Side-chain replacements in a nanobody against SdhE

The target is the FAD assembly factor SdhE from Palleronia: MSVDDTTLRRLKMRSMRRGMREMDLILSAWAETRLATLSPEEVATYEAFLNENDQDLYRWISGQEPAPPVYAGLVTDIAAVTKERAESAKSDII

The starting nanobody, numbered sequentially along its chain: EVQLVESGGGVVQPGGSLRLSCVASRIGSSIFYGAWYRQTPGNQRDWLATIDFKGEKEYADSVKGRFTVSRDNAKNTVYLQMNSLRPEDTALYYCRDDFFPYWGQGTLVTVSS

Structure prediction before any mutation:
């Protein structure tokens, strides 16, 4: 089953409007390219992830503590996008 | 709002050493991709080193073997240990997070006799 457009728009909005600026930036960068590629099961996992406390999300993504196993793959992918963006920013300066 | 603050710059003789520090100013924030750059007058900023939040490090060829980047996550601080300094290392040194849009103000390093 594909994920409908209304659900994707809602999840995109929730990704961009966190209470923590760092989480806004992290999840916006990831959602830009990855959100539309998720299966219905992955969307359900992401929705649960967005209900977690932003400080916990930040600690998992930054590697300060391990993510719960259910989120491990998601956290790894989010961290990979931050790495891709950081590499791109380095090129823009040079 | 996060600000990065560099310190540890100064005057040193050729062959000497300095350690620069970069501290993120807001409690609860982390430096994700701590990076060091330097700039001489009339030139663009040159990338020197990066350390990610896992501690993985990367260096420009010009400083490899002489400079070491490190981090202390408990202090939210990234360091640049500079050894075997040369006159051409004289520059304004900047800290940056390559993912978040944060720069420091710079700290001056002068290497001269």
């Amino acid at each position: 089953m594909s994920v409908d457009d209304t659900t994707l728009r809602r999840l995109k909005m929730r990704s961009m409007r966190r209470g923590m600026r760092e989480m806004d930036l992290i999840l916006s960068a990831w959602a830009e390219t990855r959100l539309a590629t998720l299966s219905p099961e992955e969307v359900a996992t992401y929705e649960a992830f967005l209900n977690e406390n932003d400080q916990d999300l930040y600690r998992w993504i930054s590697g300060q503590e391990p993510a719960p196993p259910v989120y491990a793959g998601l956290v790894t992918d989010i961290a990979a996008v931050t790495k891709e963006r950081a590499e791109s920013a380095k090129s823009d300066i040079i | 709002e996060v600000q990065l603050v560099e310190s540890g710059g100064g005057v040193v003789q050729p062959g000497g050493s300095l350690r620069l520090s970069c501290v993120a100013s807001r409690i609860g924030s982390s430096i994700f991709y701590g990076a060091w750059y330097r700039q001489t007058p009339g030139n663009q900023r040159d990338w020197l080193a990066t350390i990610d939040f896992k501690g993985e490090k990367e260096y420009a060829d010009s400083v490899k073997g002489r400079f070491t980047v490190s981090r202390d996550n408990a202090k939210n601080t990234v360091y640049l240990q500079m050894n075997s300094l040369r006159p051409e290392d004289t520059a304004l040194y900047y800290c940056r997070d390559d993912f978040f849009p944060y720069w420091g103000q710079g700290t001056l390093v002068t290497v001269s006799s």

Every structure and binding outcome described here is computed rather than measured.

The binder bearing Y33→F is predicted to hold the target far less well than its parent, the starting design. In CDR1, Y33 lies against the target's T82, K83 and A86, and hydrogen-bonds to T82 and the K83 backbone. Phenylalanine lacks the hydroxyl, and the mutant cannot be placed reliably, suggesting that those bonds matter in this parent.

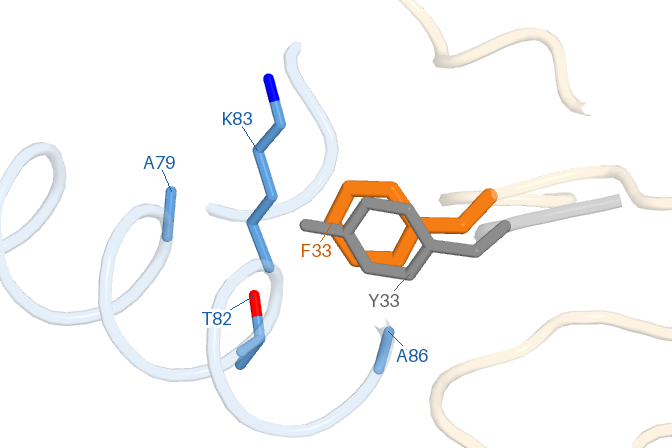
Y33→F beside target residues T82, K83 and A86, with the old side chain gray, the new one orange and the target's residues blue. Dashes in these pictures mark polar contacts in a single prediction; some don't hold up in repeat predictions, and the text doesn't count them.

With F99→Y, binding is probably far looser than the parent's. F99, in CDR3, rests among the target's L25, I26, A29, T82 and R85. No dependable binding mode emerges for the mutant. An added hydroxyl may fit poorly in this largely nonpolar patch.

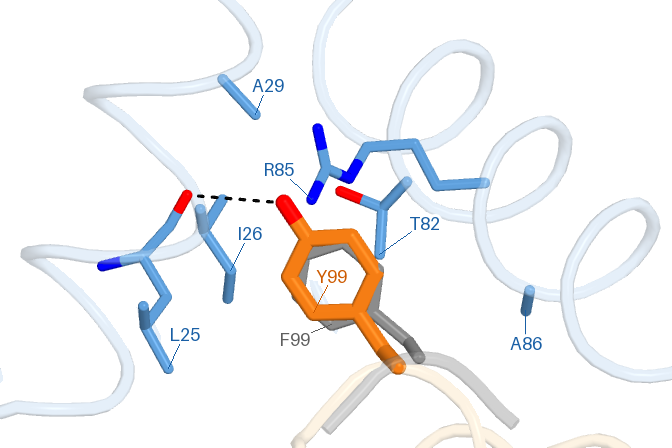
F99→Y with target residues L25, I26, A29, T82 and R85.

Swapped into the parent, S29→Y boosts predicted binding. The CDR1 serine only grazes the target's E22 and Y58, whereas tyrosine reaches far enough to lie against E22. Covering more surface is a plausible source of the gain. This mutant becomes the parent.

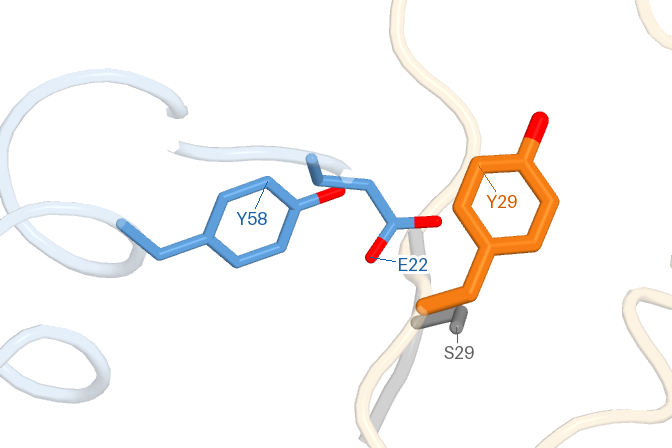
S29→Y near target residues E22 and Y58.

Relative to the parent, F32→I/Y33→F/D98→L strengthens the modelled association. In CDR1, the smaller I32 keeps contact with the target's Y58 and S62 but gives up I26, I61 and T82. F33 stays against target T82, K83 and A86 without the tyrosine's hydrogen bonds. In CDR3, D98 touches target A86, while L98 also reaches K90, whose long hydrocarbon stem can suit a leucine. Elsewhere, binder F53 gains contact with target G63 and Q64, and binder Y102 settles against E22, while binder S30 loses its packing with Y58.

No single replacement can take the credit, but Y33→F, so costly alone in the starting design, is accommodated in this setting. All three are carried forward in the new parent.

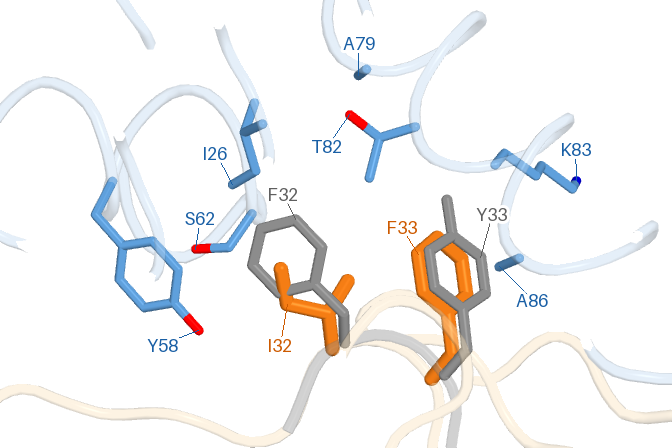
F32→I and Y33→F with target residues Y58, S62, T82, K83 and A86.

F53→W is weaker than the parent in the prediction. F53, in CDR2, sits against the target's loop residues G63 and Q64. The larger tryptophan meets S62 and A79 instead, perhaps because it cannot fit the same spot. The parent keeps F53.

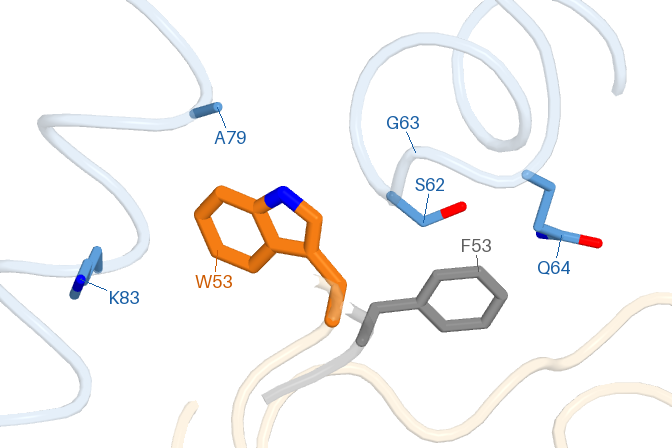
F53→W among target residues S62, G63, Q64 and A79.

The binder bearing L98→F is expected to stick far less well than the parent. The ring retains leucine's contacts with target A86 and K90 and adds E87. However, binder R96 loses its hydrogen bond to the target's A89 backbone, and binder F53 leaves G63. A bulky, rigid ring may shift the binder, so touching more residues locally need not help.

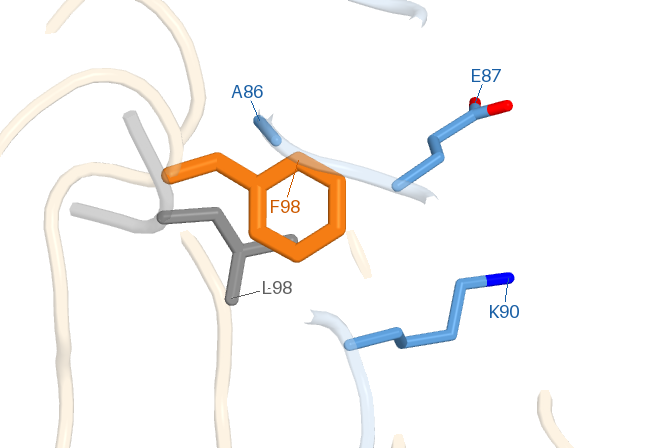
L98→F against target residues A86, E87 and K90.

The mutant I32→M/L98→K/F100→Y probably binds far more loosely than the parent, and its position on the target is uncertain. It alters three nonpolar contacts: I32 with target Y58 and S62, L98 with A86 and K90, and CDR3's F100 with E22, L25, I26 and Y58. A lysine beside target K90 could be repelled, and a hydroxyl at binder position 100 could be awkward to bury, but the effects cannot be separated.

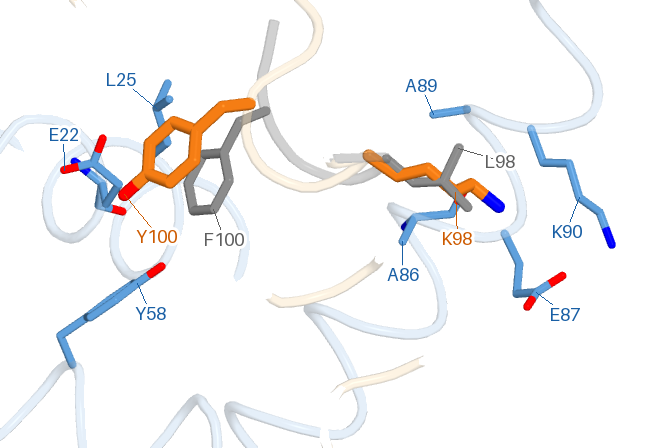
L98→K and F100→Y laid onto the parent's pose, near target residues E22, L25, Y58, A86 and K90.

Introduced into the parent, P101→Y leaves predicted binding about the same. This CDR3 proline only brushes the target's R21 and L25. Tyrosine lies against target A89 and D92 and hydrogen-bonds to D92. Binder S30 also regains packing with Y58, and binder D52 forms a salt bridge with K83. The contacts do not explain why these additions bring no gain, and the parent stands.

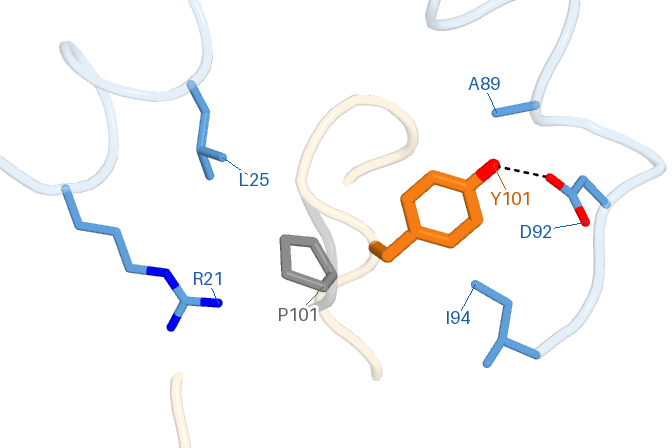
P101→Y with target residues R21, L25, A89 and D92.

Relative to the present parent, F99→Y weakens the computed association. This time the mutant can be placed, and the tyrosine leaves the target's L25, I26, A29 and R85 to sit against T82, K83 and A86. Its neighbours rearrange: binder F33 trades target T82 for E87, binder D52 replaces E56 in the salt bridge to K83, and binder F53 loses G63. Both tests of this replacement suggest that the nonpolar patch prefers a ring without a hydroxyl.

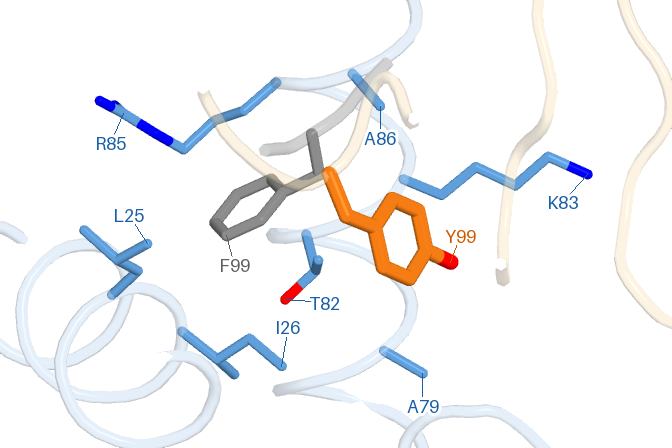
F99→Y with target residues L25, I26, T82, K83 and A86.

Set against the parent, F33→G is predicted to be far weaker. Glycine removes the whole side chain that covers the target's T82, K83 and A86, and no trustworthy complex results. Both the lost surface and a floppier CDR1 could contribute.

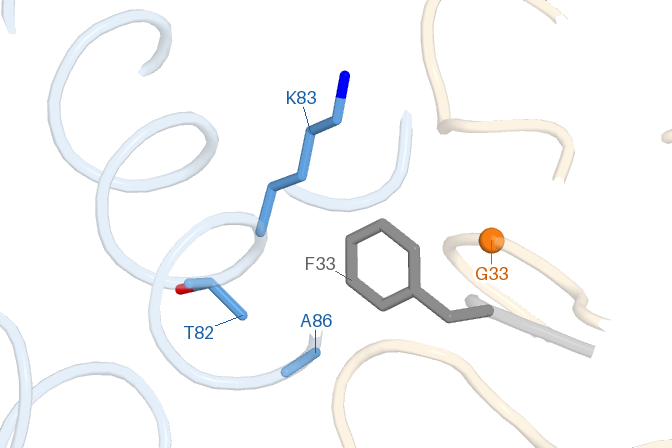
F33→G beside target residues T82, K83 and A86.

The binder bearing S30→Y is expected to stick about as well as the parent. Either CDR1 residue makes a backbone hydrogen bond with target Y58. Tyrosine gives up serine's hydrogen bond to target Q64 and instead leans on Y58 and Q64. The exchange appears roughly even, and S30 stays.

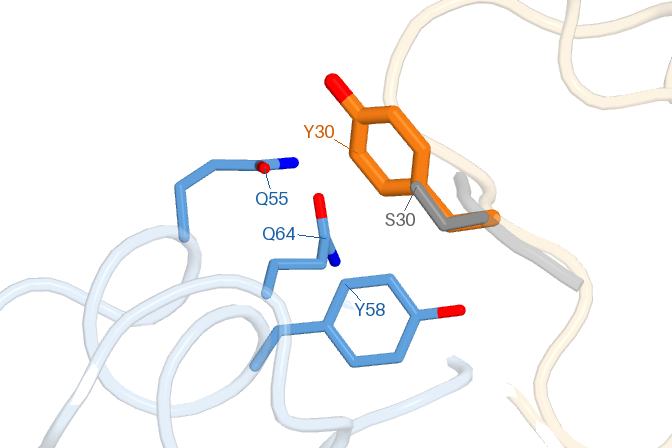
S30→Y near target residues Q55, Y58 and Q64.

With Y102→M, the association is probably far looser than the parent's. Y102, in CDR3, both rests against the target's E22 and hydrogen-bonds to it. Methionine offers neither a flat ring nor a hydroxyl donor, which may be why the mutant finds no well-defined position.

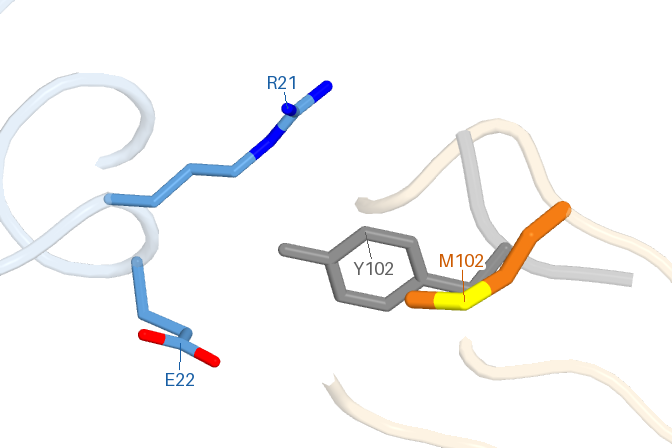
Y102→M beside target residues R21 and E22.

Swapped into the parent, F33→H/F100→L/Y102→R severely impairs predicted binding, leaving the complex ill-defined. Histidine brings a more polar ring to target T82, K83 and A86. Leucine offers less surface to the F100 site around target L25 and I26. Arginine could in principle pair with target E22, but it removes the tyrosine ring. Any of these may be responsible.

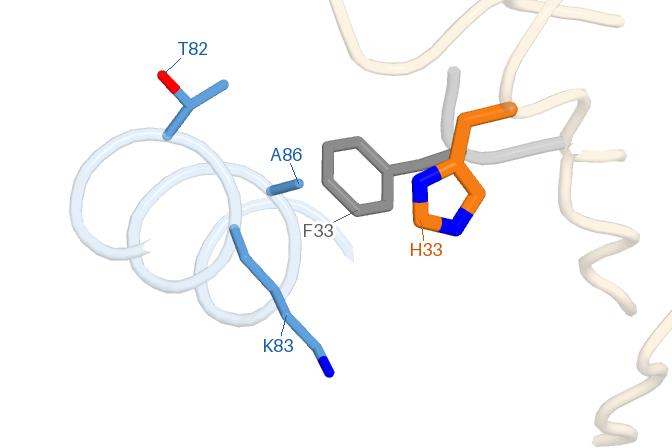
F33→H near target residues T82, K83 and A86.

Relative to the parent, F100→K greatly weakens the modelled association, and the mutant has no convincing placement. F100 contacts the target's E22, L25, I26 and Y58. Although E22 offers an opposite charge, the rest of this site is largely hydrophobic and probably suits a lysine poorly. Every mutant that replaces F100 fares badly, though only this one isolates the position.

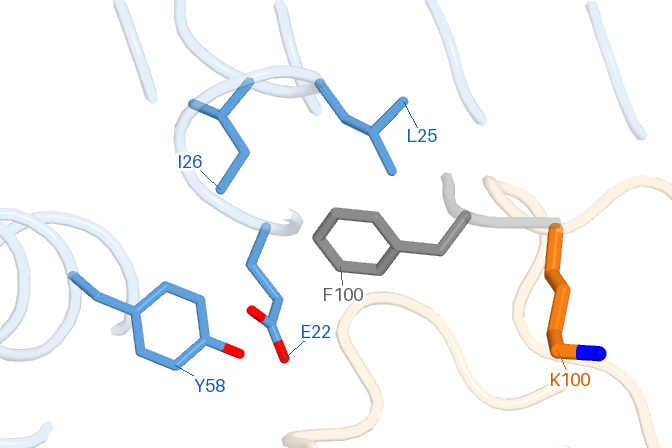
F100→K among target residues E22, L25, I26 and Y58.

G28→P and the parent come out about equivalent in predicted binding. The CDR1 glycine makes only glancing contact with target M20, Q55 and Y58. Proline sits against M20 and Q55, but binder S30 loses its hydrogen bond to target Q64. Gain and loss may cancel, and G28 is retained.

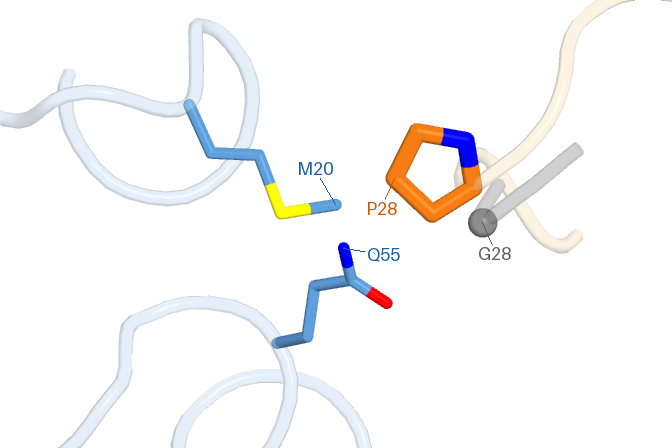
G28→P beside target residues M20 and Q55.

The binder bearing P101→G is predicted to stick better than the parent. Proline has only marginal contact with target R21 and L25, and glycine makes no persistent contact at all. The new interaction is in CDR1, where binder G28 gains a backbone hydrogen bond with target Q55. Since tyrosine at position 101 adds contacts without benefit, glycine may help indirectly, by letting CDR3 relax and the binder seat differently. The replacement is kept.

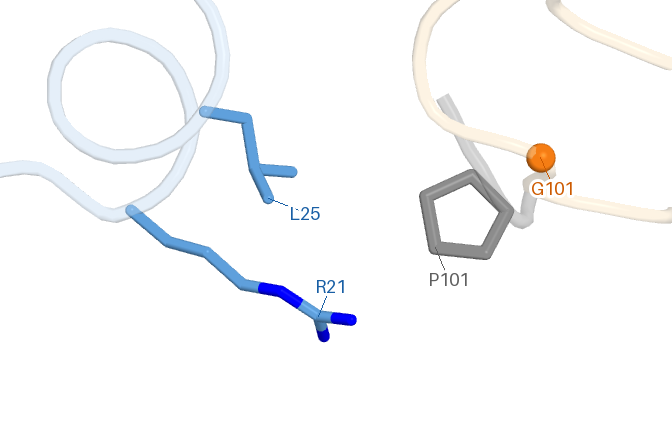
P101→G near target residues R21 and L25.

This last mutant is the best design overall. It carries S29→Y/F32→I/Y33→F/D98→L/P101→G and is predicted to bind far better than the starting nanobody, with a confidently modelled interface.

Its sequence is: EVQLVESGGGVVQPGGSLRLSCVASRIGYSIIFGAWYRQTPGNQRDWLATIDFKGEKEYADSVKGRFTVSRDNAKNTVYLQMNSLRPEDTALYYCRDLFFGYWGQGTLVTVSS

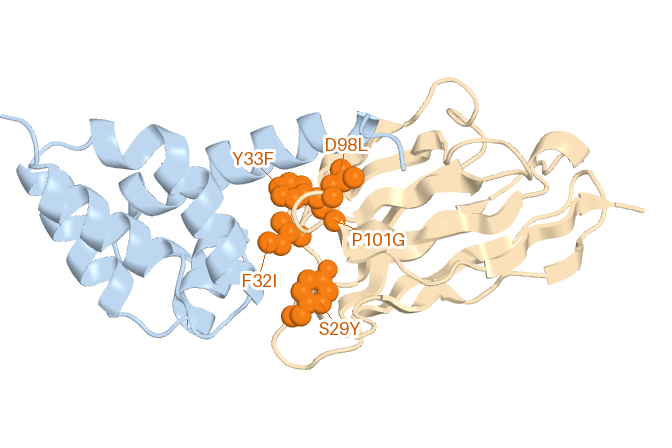
The whole final complex, with the target pale blue, the binder pale orange and the side chains that differ from the start as orange spheres.

For this target, the predictions favor an interface carried by aromatic side chains. Binder positions 99 and 100 want phenylalanines over the hydrophobic patch around target L25 and I26. Position 33 wants a ring against target T82, K83 and A86, with the need for a hydroxyl depending on the rest of the binder. Tyrosines at 29 and 102 suit target E22, the latter also supplying a hydrogen bond. Leucine at 98 and isoleucine at 32 are favored as part of a set with F33, while phenylalanine is preferred at 53 and glycine at 101.

Around this core, the final model has salt bridges from binder R26 to target E22, from binder D52 and E56 to target K83, and from binder E58 to target K90, though no replacement tests them. Positions 28 and 30 tolerate the larger residues tried without benefiting. The predictions argue against a hydroxyl at 99, a lysine at 100, loss of the ring at 33 or 102, and extra bulk at 53 or 98.